# A nanobody against a four helix bundle protein

The starting design is a nanobody of 121 residues that lies against the helices and an adjoining loop of a four helix bundle protein from Segetibacter aerophilus. Every structure and outcome here is computed, so each is a prediction about binding and none is a measurement.

Target sequence: MVILGIPIHKTVTKFELQKGTKKFHVDVLKLCTYYPKNAAGYETAKQLIRAAGSVGANYRAACRGKSKADFIYKIEVVLEEADKSLYWLEISKEAELLPLSE

Starting nanobody: EVQLVESGGGLVQAGGFLRLSCELRGSTSFLVLAAWFRQAPGKEREFVAGMGLFALYAEFVKGRFTISRDNAKSTVYLQMSSLKPEDTAIYFCARLQGPLVSVPPEAYKYWGRGTQVTVSS

Co-folded model of the target and the binder:
């Protein structure tokens, strides 16, 4: 919760987090234009896009503030989807599915 | 063992520019994941900006600083502009433990030695 304790933090606003997660999602979409047009490329890009989108979508849902328990639950999903995003990026690198510079 | 080496600090007049660099030596990660903190005398270490899967900035930055990375060089940069005397501090680099930036300094295990930034009026 420390990483995303923004609602009680004066250091980083909800707006900055929503902006960052949205940019991440957009950057992933742009990155996916470089995947090979085969089963490995299609499936890996699909999984990465889903995870990256879930980071932003669930954070925005958490900001709607229905209850503290609901907020905590949504933030835990954000963390899980962020870890998934990192995993798919790591796989993409190790399987050489993307240009080295990306 | 991961070593973090900061550089680029110095003395600059108000309104000036500096670029800080943090090299993560010994890292095996394909992504450079690091954050910048600062500590002024008599104050607690505070978050400035971080680069995880995406960049995150403290509110006081207000667009004056830009964080970036160069994965090939294992380096994270902090481009500082429109510097103010209140930006005077030792700037520290810290390695992220996961894919997302953490704001509290207690969440970080690996730190650099810091680089002094002094902004004169």
């Amino acid at each position: 919760m420390v990483i995303l304790g923004i609602p009680i933090h004066k250091t980083v606003t909800k707006f900055e987090l929503q902006k960052g997660t949205k940019k991440f999602h957009v950057d992933v979409l742009k990155l996916c234009t470089y995947y090979p047009k085969n089963a490995a490329g299609y499936e890996t890009a699909k999984q990465l896009i889903r995870a990256a989108g879930s980071v932003g979508a669930n954070y925005r849902a958490a900001c709607r503030g229905k209850s503290k328990a609901d907020f905590i639950y949504k933030i835990e999903v954000v963390l899980e989807e962020a870890d998934k995003s990192l995993y798919w990026l790591e796989i993409s690198k190790e399987a050489e599915l993307l240009p080295l510079s990306e | 063992e991961v070593q973090l080496v900061e550089s680029g600090g110095g003395l600059v007049q108000a309104g000036g520019f500096l670029r800080l660099s943090c090299e993560l030596r010994g890292s095996t990660s394909f992504l450079v994941l690091a954050a910048w903190f600062r500590q002024a005398p008599g104050k607690e270490r505070e978050f400035v900006a971080g680069m995880g899967l995406f960049a995150l900035y403290a509110e006081f930055v207000k667009g004056r600083f830009t964080i970036s990375r160069d994965n090939a060089k294992s380096t994270v940069y902090l481009q500082m502009s429109s510097l103010k005397p209140e930006d005077t501090a030792i700037y520290f680099c810290a390695r992220l433990q996961g894919p997302l930036v953490s704001v509290p300094p207690e969440a970080y295990k690996y730190w650099g030695r810091g680089t002094q930034v002094t902004v004169s009026s």

Residues are numbered sequentially along each chain, not by an antibody scheme. In the nanobody's CDR1, F30 rests on target L86, L89, E90 and K93. From CDR2, L53 meets target F24 and A82, F54 covers G20, T21 and F24, and L56 touches V12 and L17. From CDR3, P99 lies against target A82, D83 and L86, with L100 also on A82. The target loop around T11 and V12 is held by the nanobody's F47 and V103 and by a hydrogen bond between the backbones of binder E59 and target T11.

Each step makes changes to the nanobody and is compared with the incumbent, the best design so far.

1. What does L31F do in CDR1? Predicted binding is stronger, and the variant becomes the incumbent. The leucine only grazes target L86 and L89, whereas the phenylalanine settles against both and reaches E90 and K93. Binder F30 gives up most of that patch, and binder L53 gains target L86. A broad ring probably suits this surface of leucines and long polar side chains.

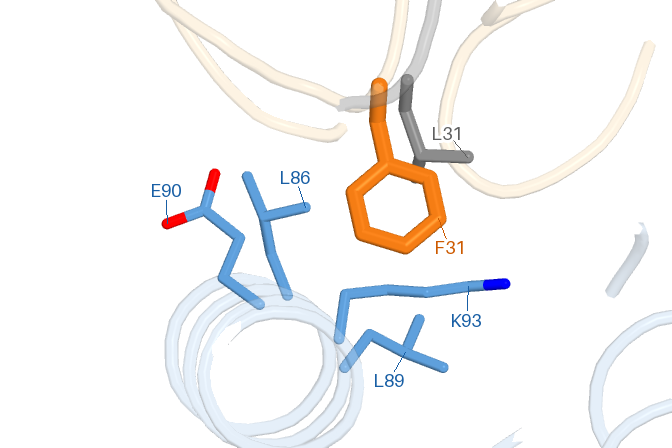
L31F is shown beside target L86, L89, E90 and K93, with the old side chain gray, the new one orange and the target's residues blue. Dashes in these pictures mark polar contacts in a single prediction; the text goes by what most predictions agree on, which may be fewer bonds.

2. How does a similar change, L56F, fare in CDR2? It ranks worse and is dropped. Either side chain touches target L17. Elsewhere, binder L100 gains target L79, while binder F47 loses target V12. The ring finds no new partner and may disturb its neighbors, though the contacts give no firm explanation.

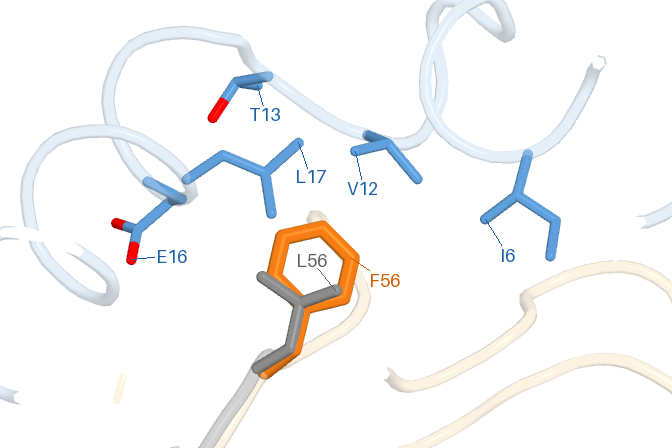
L56F is shown near target V12, T13, E16 and L17.

3. What happens with L53F/L56P, both in CDR2? The predicted loss is large, and the incumbent stays. Binder L53 normally fits against target F24, A82 and L86, and L56 against L17, but the variant cannot be placed reliably on the target. The ring could crowd its site, or the proline could distort the loop; this step cannot tell us which.

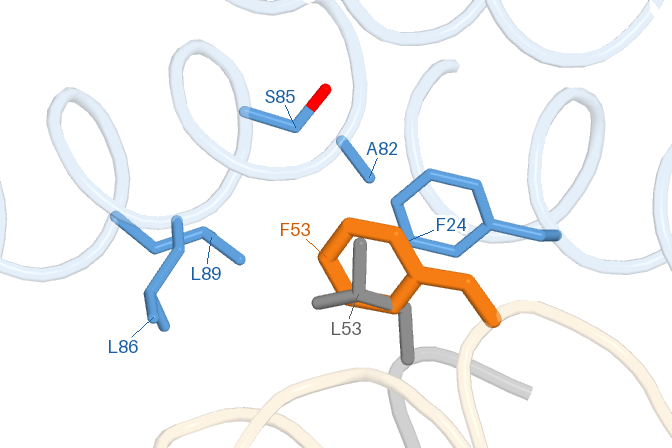
L53F is shown among target F24, A82, S85, L86 and L89.

4. Where does F31Y/P99Y lead? It ranks far worse, and neither change is kept. With no dependable bound structure, there are no new contacts to read. The change at 31 adds only a hydroxyl, while that at 99 puts a large ring where a compact proline sits against target A82, D83 and L86. Crowding there is plausible but unproven.

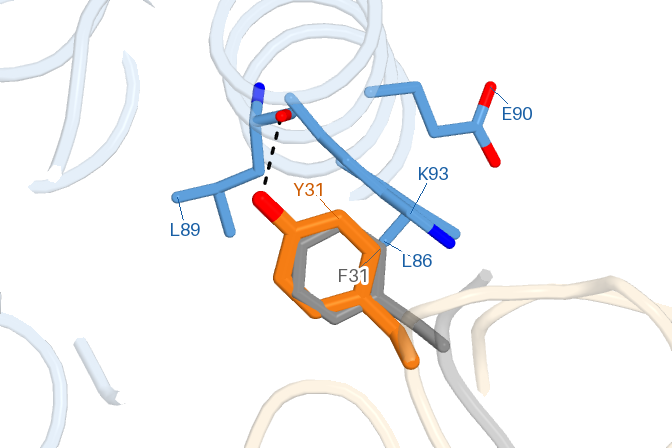
F31Y is shown with target L86, L89, E90 and K93.

5. What comes of S102Y/P104L in CDR3? Predicted binding is weaker, so the pair is set aside. The serine touches target I3, and the tyrosine spreads across V2, I3, L4 and G5. However, the leucine at 104 lacks the proline's contact with target V2, and binder F31 slips off target L86. Covering more of this target loop evidently does not guarantee a better design.

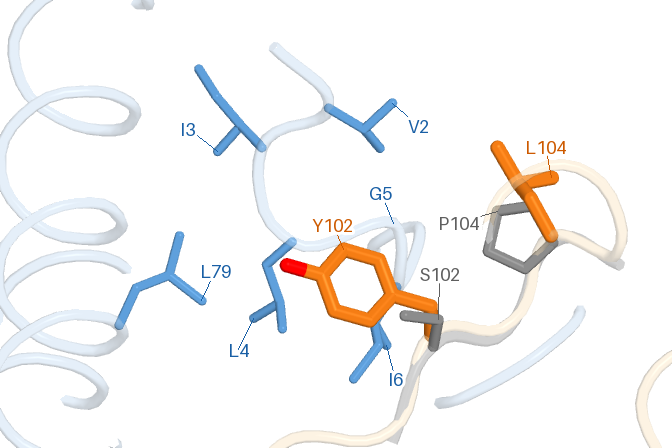
S102Y/P104L is shown beside target V2, I3, L4, G5 and I6.

6. How does F31Y/G98R compare? This is a predicted gain, and both changes enter the incumbent. The tyrosine keeps the phenylalanine's contacts with target L86, L89, E90 and K93. Where glycine had no lasting contact, the arginine lies along target L79 and forms a salt bridge with D83. Its long chain and positive tip suit a leucine beside an acid, although the two changes are not tested apart. Since Y31 is acceptable here, P99Y becomes the likelier cause of the loss in step 4.

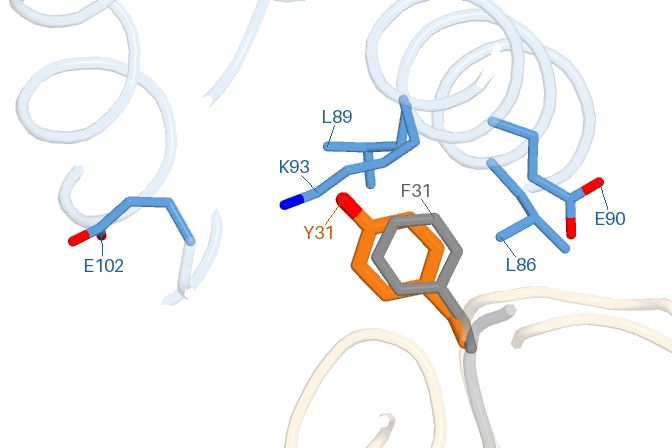
F31Y is shown with target L86, L89, E90, K93 and E102.

7. What is the effect of Y31F/F54S? The variant ranks far worse, with no trustworthy placement, and is discarded. Phenylalanine has already served at 31, so suspicion falls on F54S. Binder F54 covers target L17, G20, T21 and F24, where the glycine leaves room for a ring to lie close to the helix. A small polar serine would probably leave that patch bare.

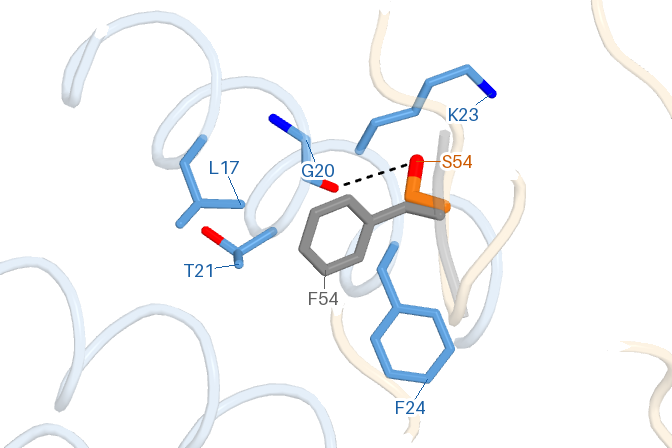
F54S is shown against target L17, G20, T21, K23 and F24.

8. What about R98P/L100K in CDR3? Predicted binding is much weaker, and the incumbent stands. The variant's position on the target is uncertain. Proline cannot make the arginine's salt bridge with target D83, and lysine brings a charge to where leucine meets the nonpolar target L79 and A82. Either could account for the result.

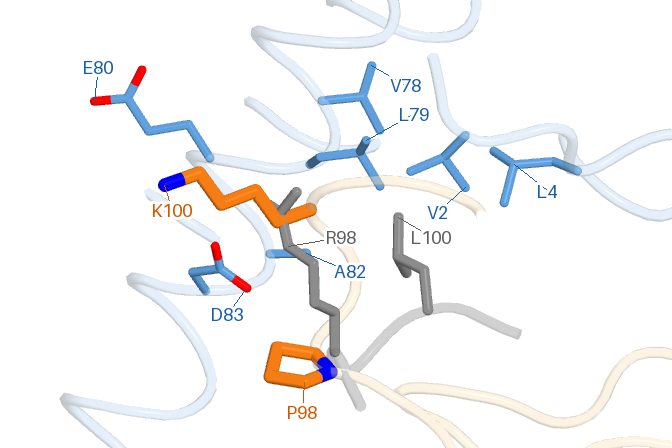
R98P/L100K, laid onto the earlier design's pose, is shown near target V78, L79, E80, A82 and D83.

9. What does Y31K do on its own? It brings a large predicted loss and is not kept. Lysine might seem a match for target E90, but it makes no salt bridge and merely brushes L86 and L89. Binder F54 also loses target L17, and a few new contacts elsewhere do not compensate. This single change suggests that position 31 needs a broad packing surface more than a charge.

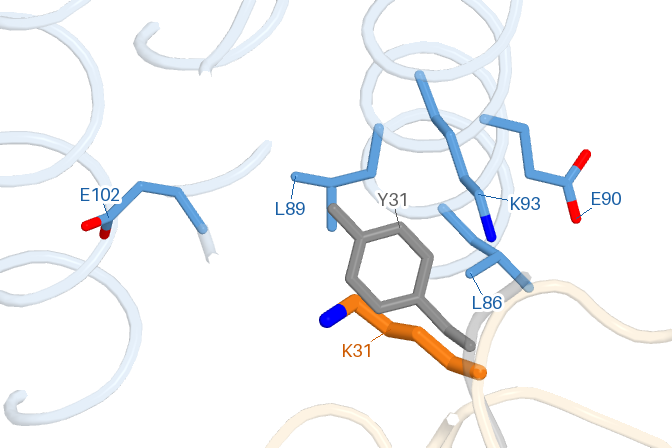
Y31K is shown with target L86, L89, E90, K93 and E102.

10. How does CDR3 take L100V/P104G? The pair ranks far worse, leaving the incumbent in place. The valine keeps target L79 and picks up L4, but loses the leucine's contact with A82. Position 104 has little contact before or after, and binder S102 gains a hydrogen bond to the backbone of target V2. Shorter reach at 100 or a floppier loop may be responsible, but these modest shifts do not explain so large a drop.

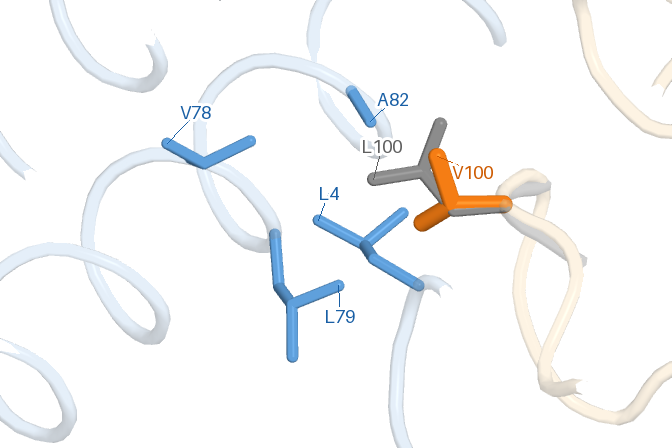
L100V is shown among target L4, V78, L79 and A82.

11. What follows from F30H/P99A? Predicted binding is stronger, and both changes are carried forward. Since step 1, binder F30 has rested only on target K93. The histidine lies against E90, K93 and E94, with a backbone hydrogen bond to E90 and a hydrogen bond to E94, so a polar ring appears to suit this charged patch. The alanine keeps target A82 and L86 and makes a backbone hydrogen bond to D83, plausibly using the amide hydrogen that proline lacks. Binder R98 adds a salt bridge with target E76, and binder L33 reaches target L86. The credit belongs to the pair.

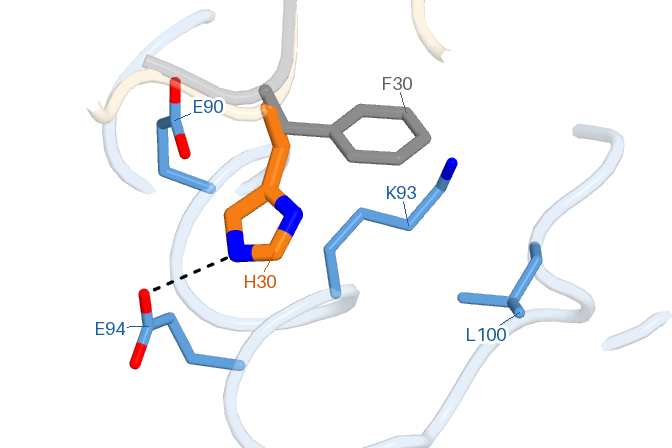
F30H is shown beside target E90, K93 and E94.

12. How does Y31H/L33F turn out in CDR1? It ranks far worse and is dropped, with no convincing bound arrangement. Binder Y31 and L33 both lean on target L86. Histidine is smaller and more polar than tyrosine, and phenylalanine is bulkier than leucine, so either might spoil the fit around that residue.

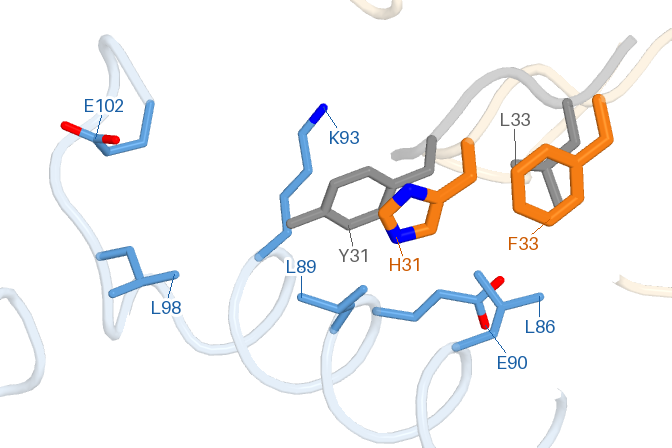
Y31H/L33F is shown near target L86, L89, E90 and K93.

13. What does Y31K/L56Y produce? The result is a large predicted loss, and the incumbent remains. The variant finds no reliable position. It removes the ring at 31 and introduces one at 56, where leucine nestles against target V12 and L17. Y31K already fared badly in step 9, so little can be concluded about L56Y.

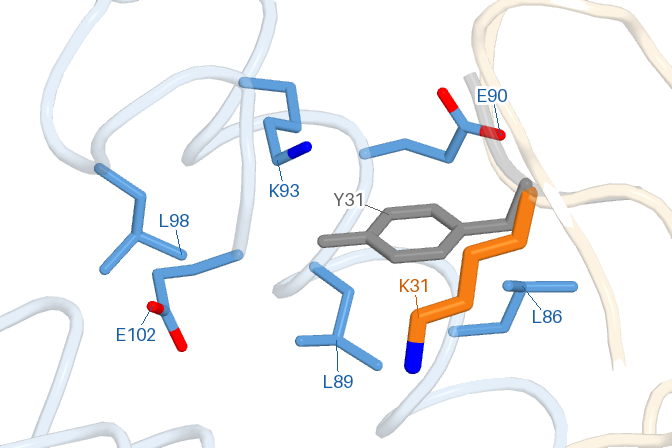
Y31K, laid onto the earlier design's pose, is shown with target L86, L89, E90 and K93.

14. Where does Y57I/S102D land? Predicted binding is about the same, and the changes are not adopted. Either residue at 57 only skims target T11 and V12. The aspartate forms a hydrogen bond to the backbone of target L4, which the serine hardly touches. Binder K62 gains a salt bridge with target E16, but binder E59 also comes close to that like charge, so these effects may cancel.

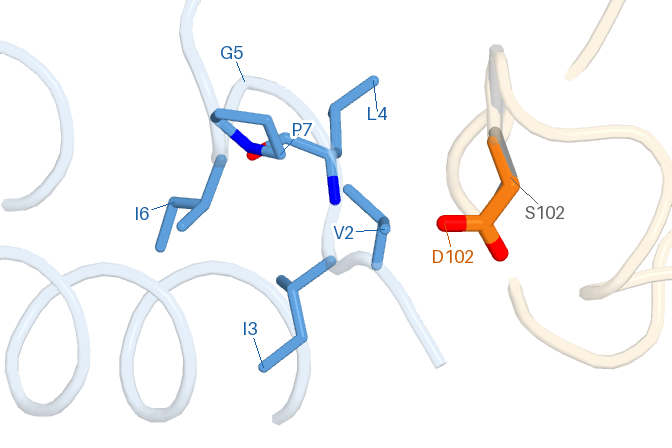
S102D is shown along target V2, I3, L4, G5 and I6.

15. What results from Y31V/P104T? Predicted binding is far weaker, and neither change stays. Of the tyrosine's patch, valine retains only a faint contact with target L89, and binder H30 no longer lies against target E90. The threonine also loosens the proline's contact with target V2. The lost ring is the likelier cause, in line with step 9, though it is not isolated here.

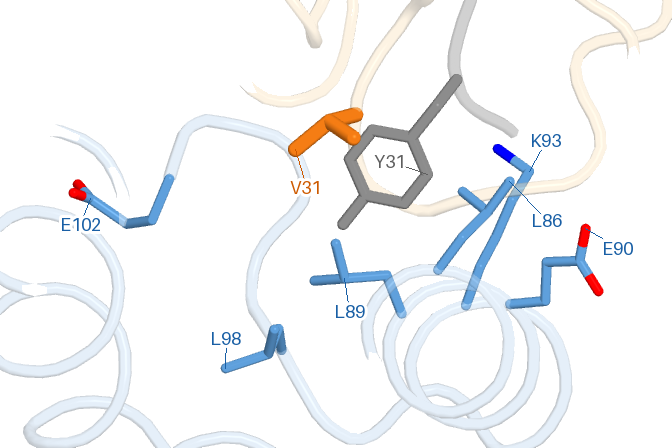
Y31V is shown with target L86, L89, E90 and K93.

16. What does P104F do? It ranks about level with the incumbent, which is retained. The phenylalanine trades the proline's contact with target V2 for contacts with I8 and H9. Proline is therefore not essential to predicted binding here, and the changes at 104 in steps 5, 10 and 15 need not be what caused those losses.

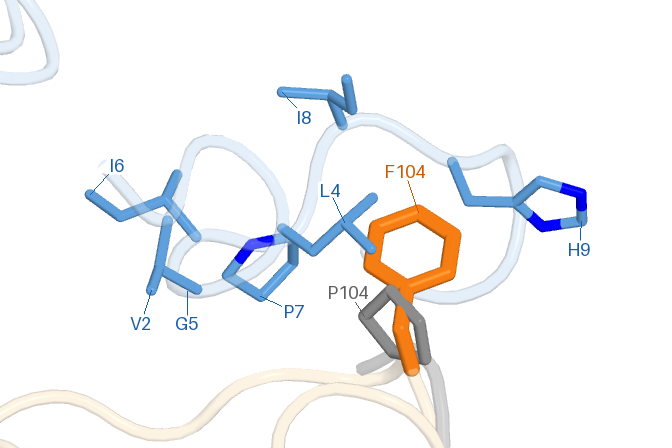
P104F is shown near target V2, P7, I8 and H9.

The best design overall is the one from step 11. It differs from the start by F30H/L31Y/G98R/P99A, ranks far better, and has a confidently predicted interface.

Final nanobody: EVQLVESGGGLVQAGGFLRLSCELRGSTSHYVLAAWFRQAPGKEREFVAGMGLFALYAEFVKGRFTISRDNAKSTVYLQMSSLKPEDTAIYFCARLQRALVSVPPEAYKYWGRGTQVTVSS

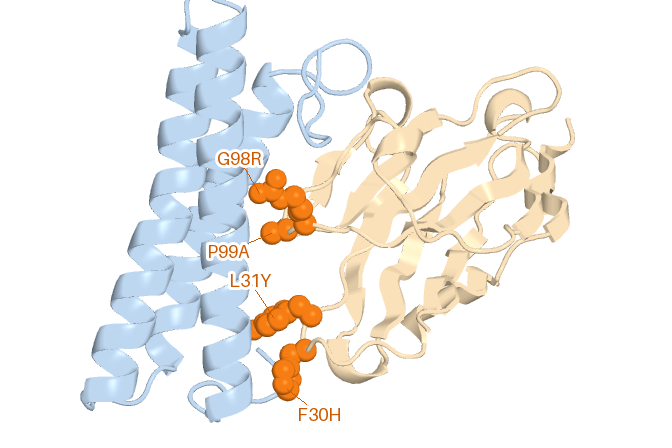
The whole final complex is shown with the target pale blue, the binder pale orange and the side chains that differ from the start as orange spheres.

What does this target want from a binder? The predictions favor a nonpolar center with polar partners for the acids around it. The clearest preference is for phenylalanine or tyrosine at binder position 31, covering target L86, L89, E90 and K93. They also favor keeping binder F54 over target G20 and F24, with leucines at 53, 56 and 100 on the neighboring nonpolar surface. Binder F47, V103 and the backbone of E59 continue to hold the target loop at T11 and V12.

On evidence from paired changes, the predictions favor histidine at binder position 30 facing target E90 and E94, arginine at 98 reaching target E76, E80 and D83, and a small residue with a free backbone amide at 99. They weigh against lysine at 31 and phenylalanine at 56 and, less certainly, against small side chains at 31 or 54, a bulky one at 99, and shortening or charging 100. New contacts from binder positions 102 and 104 to the target's N-terminal loop bring no predicted gain in the variants tried.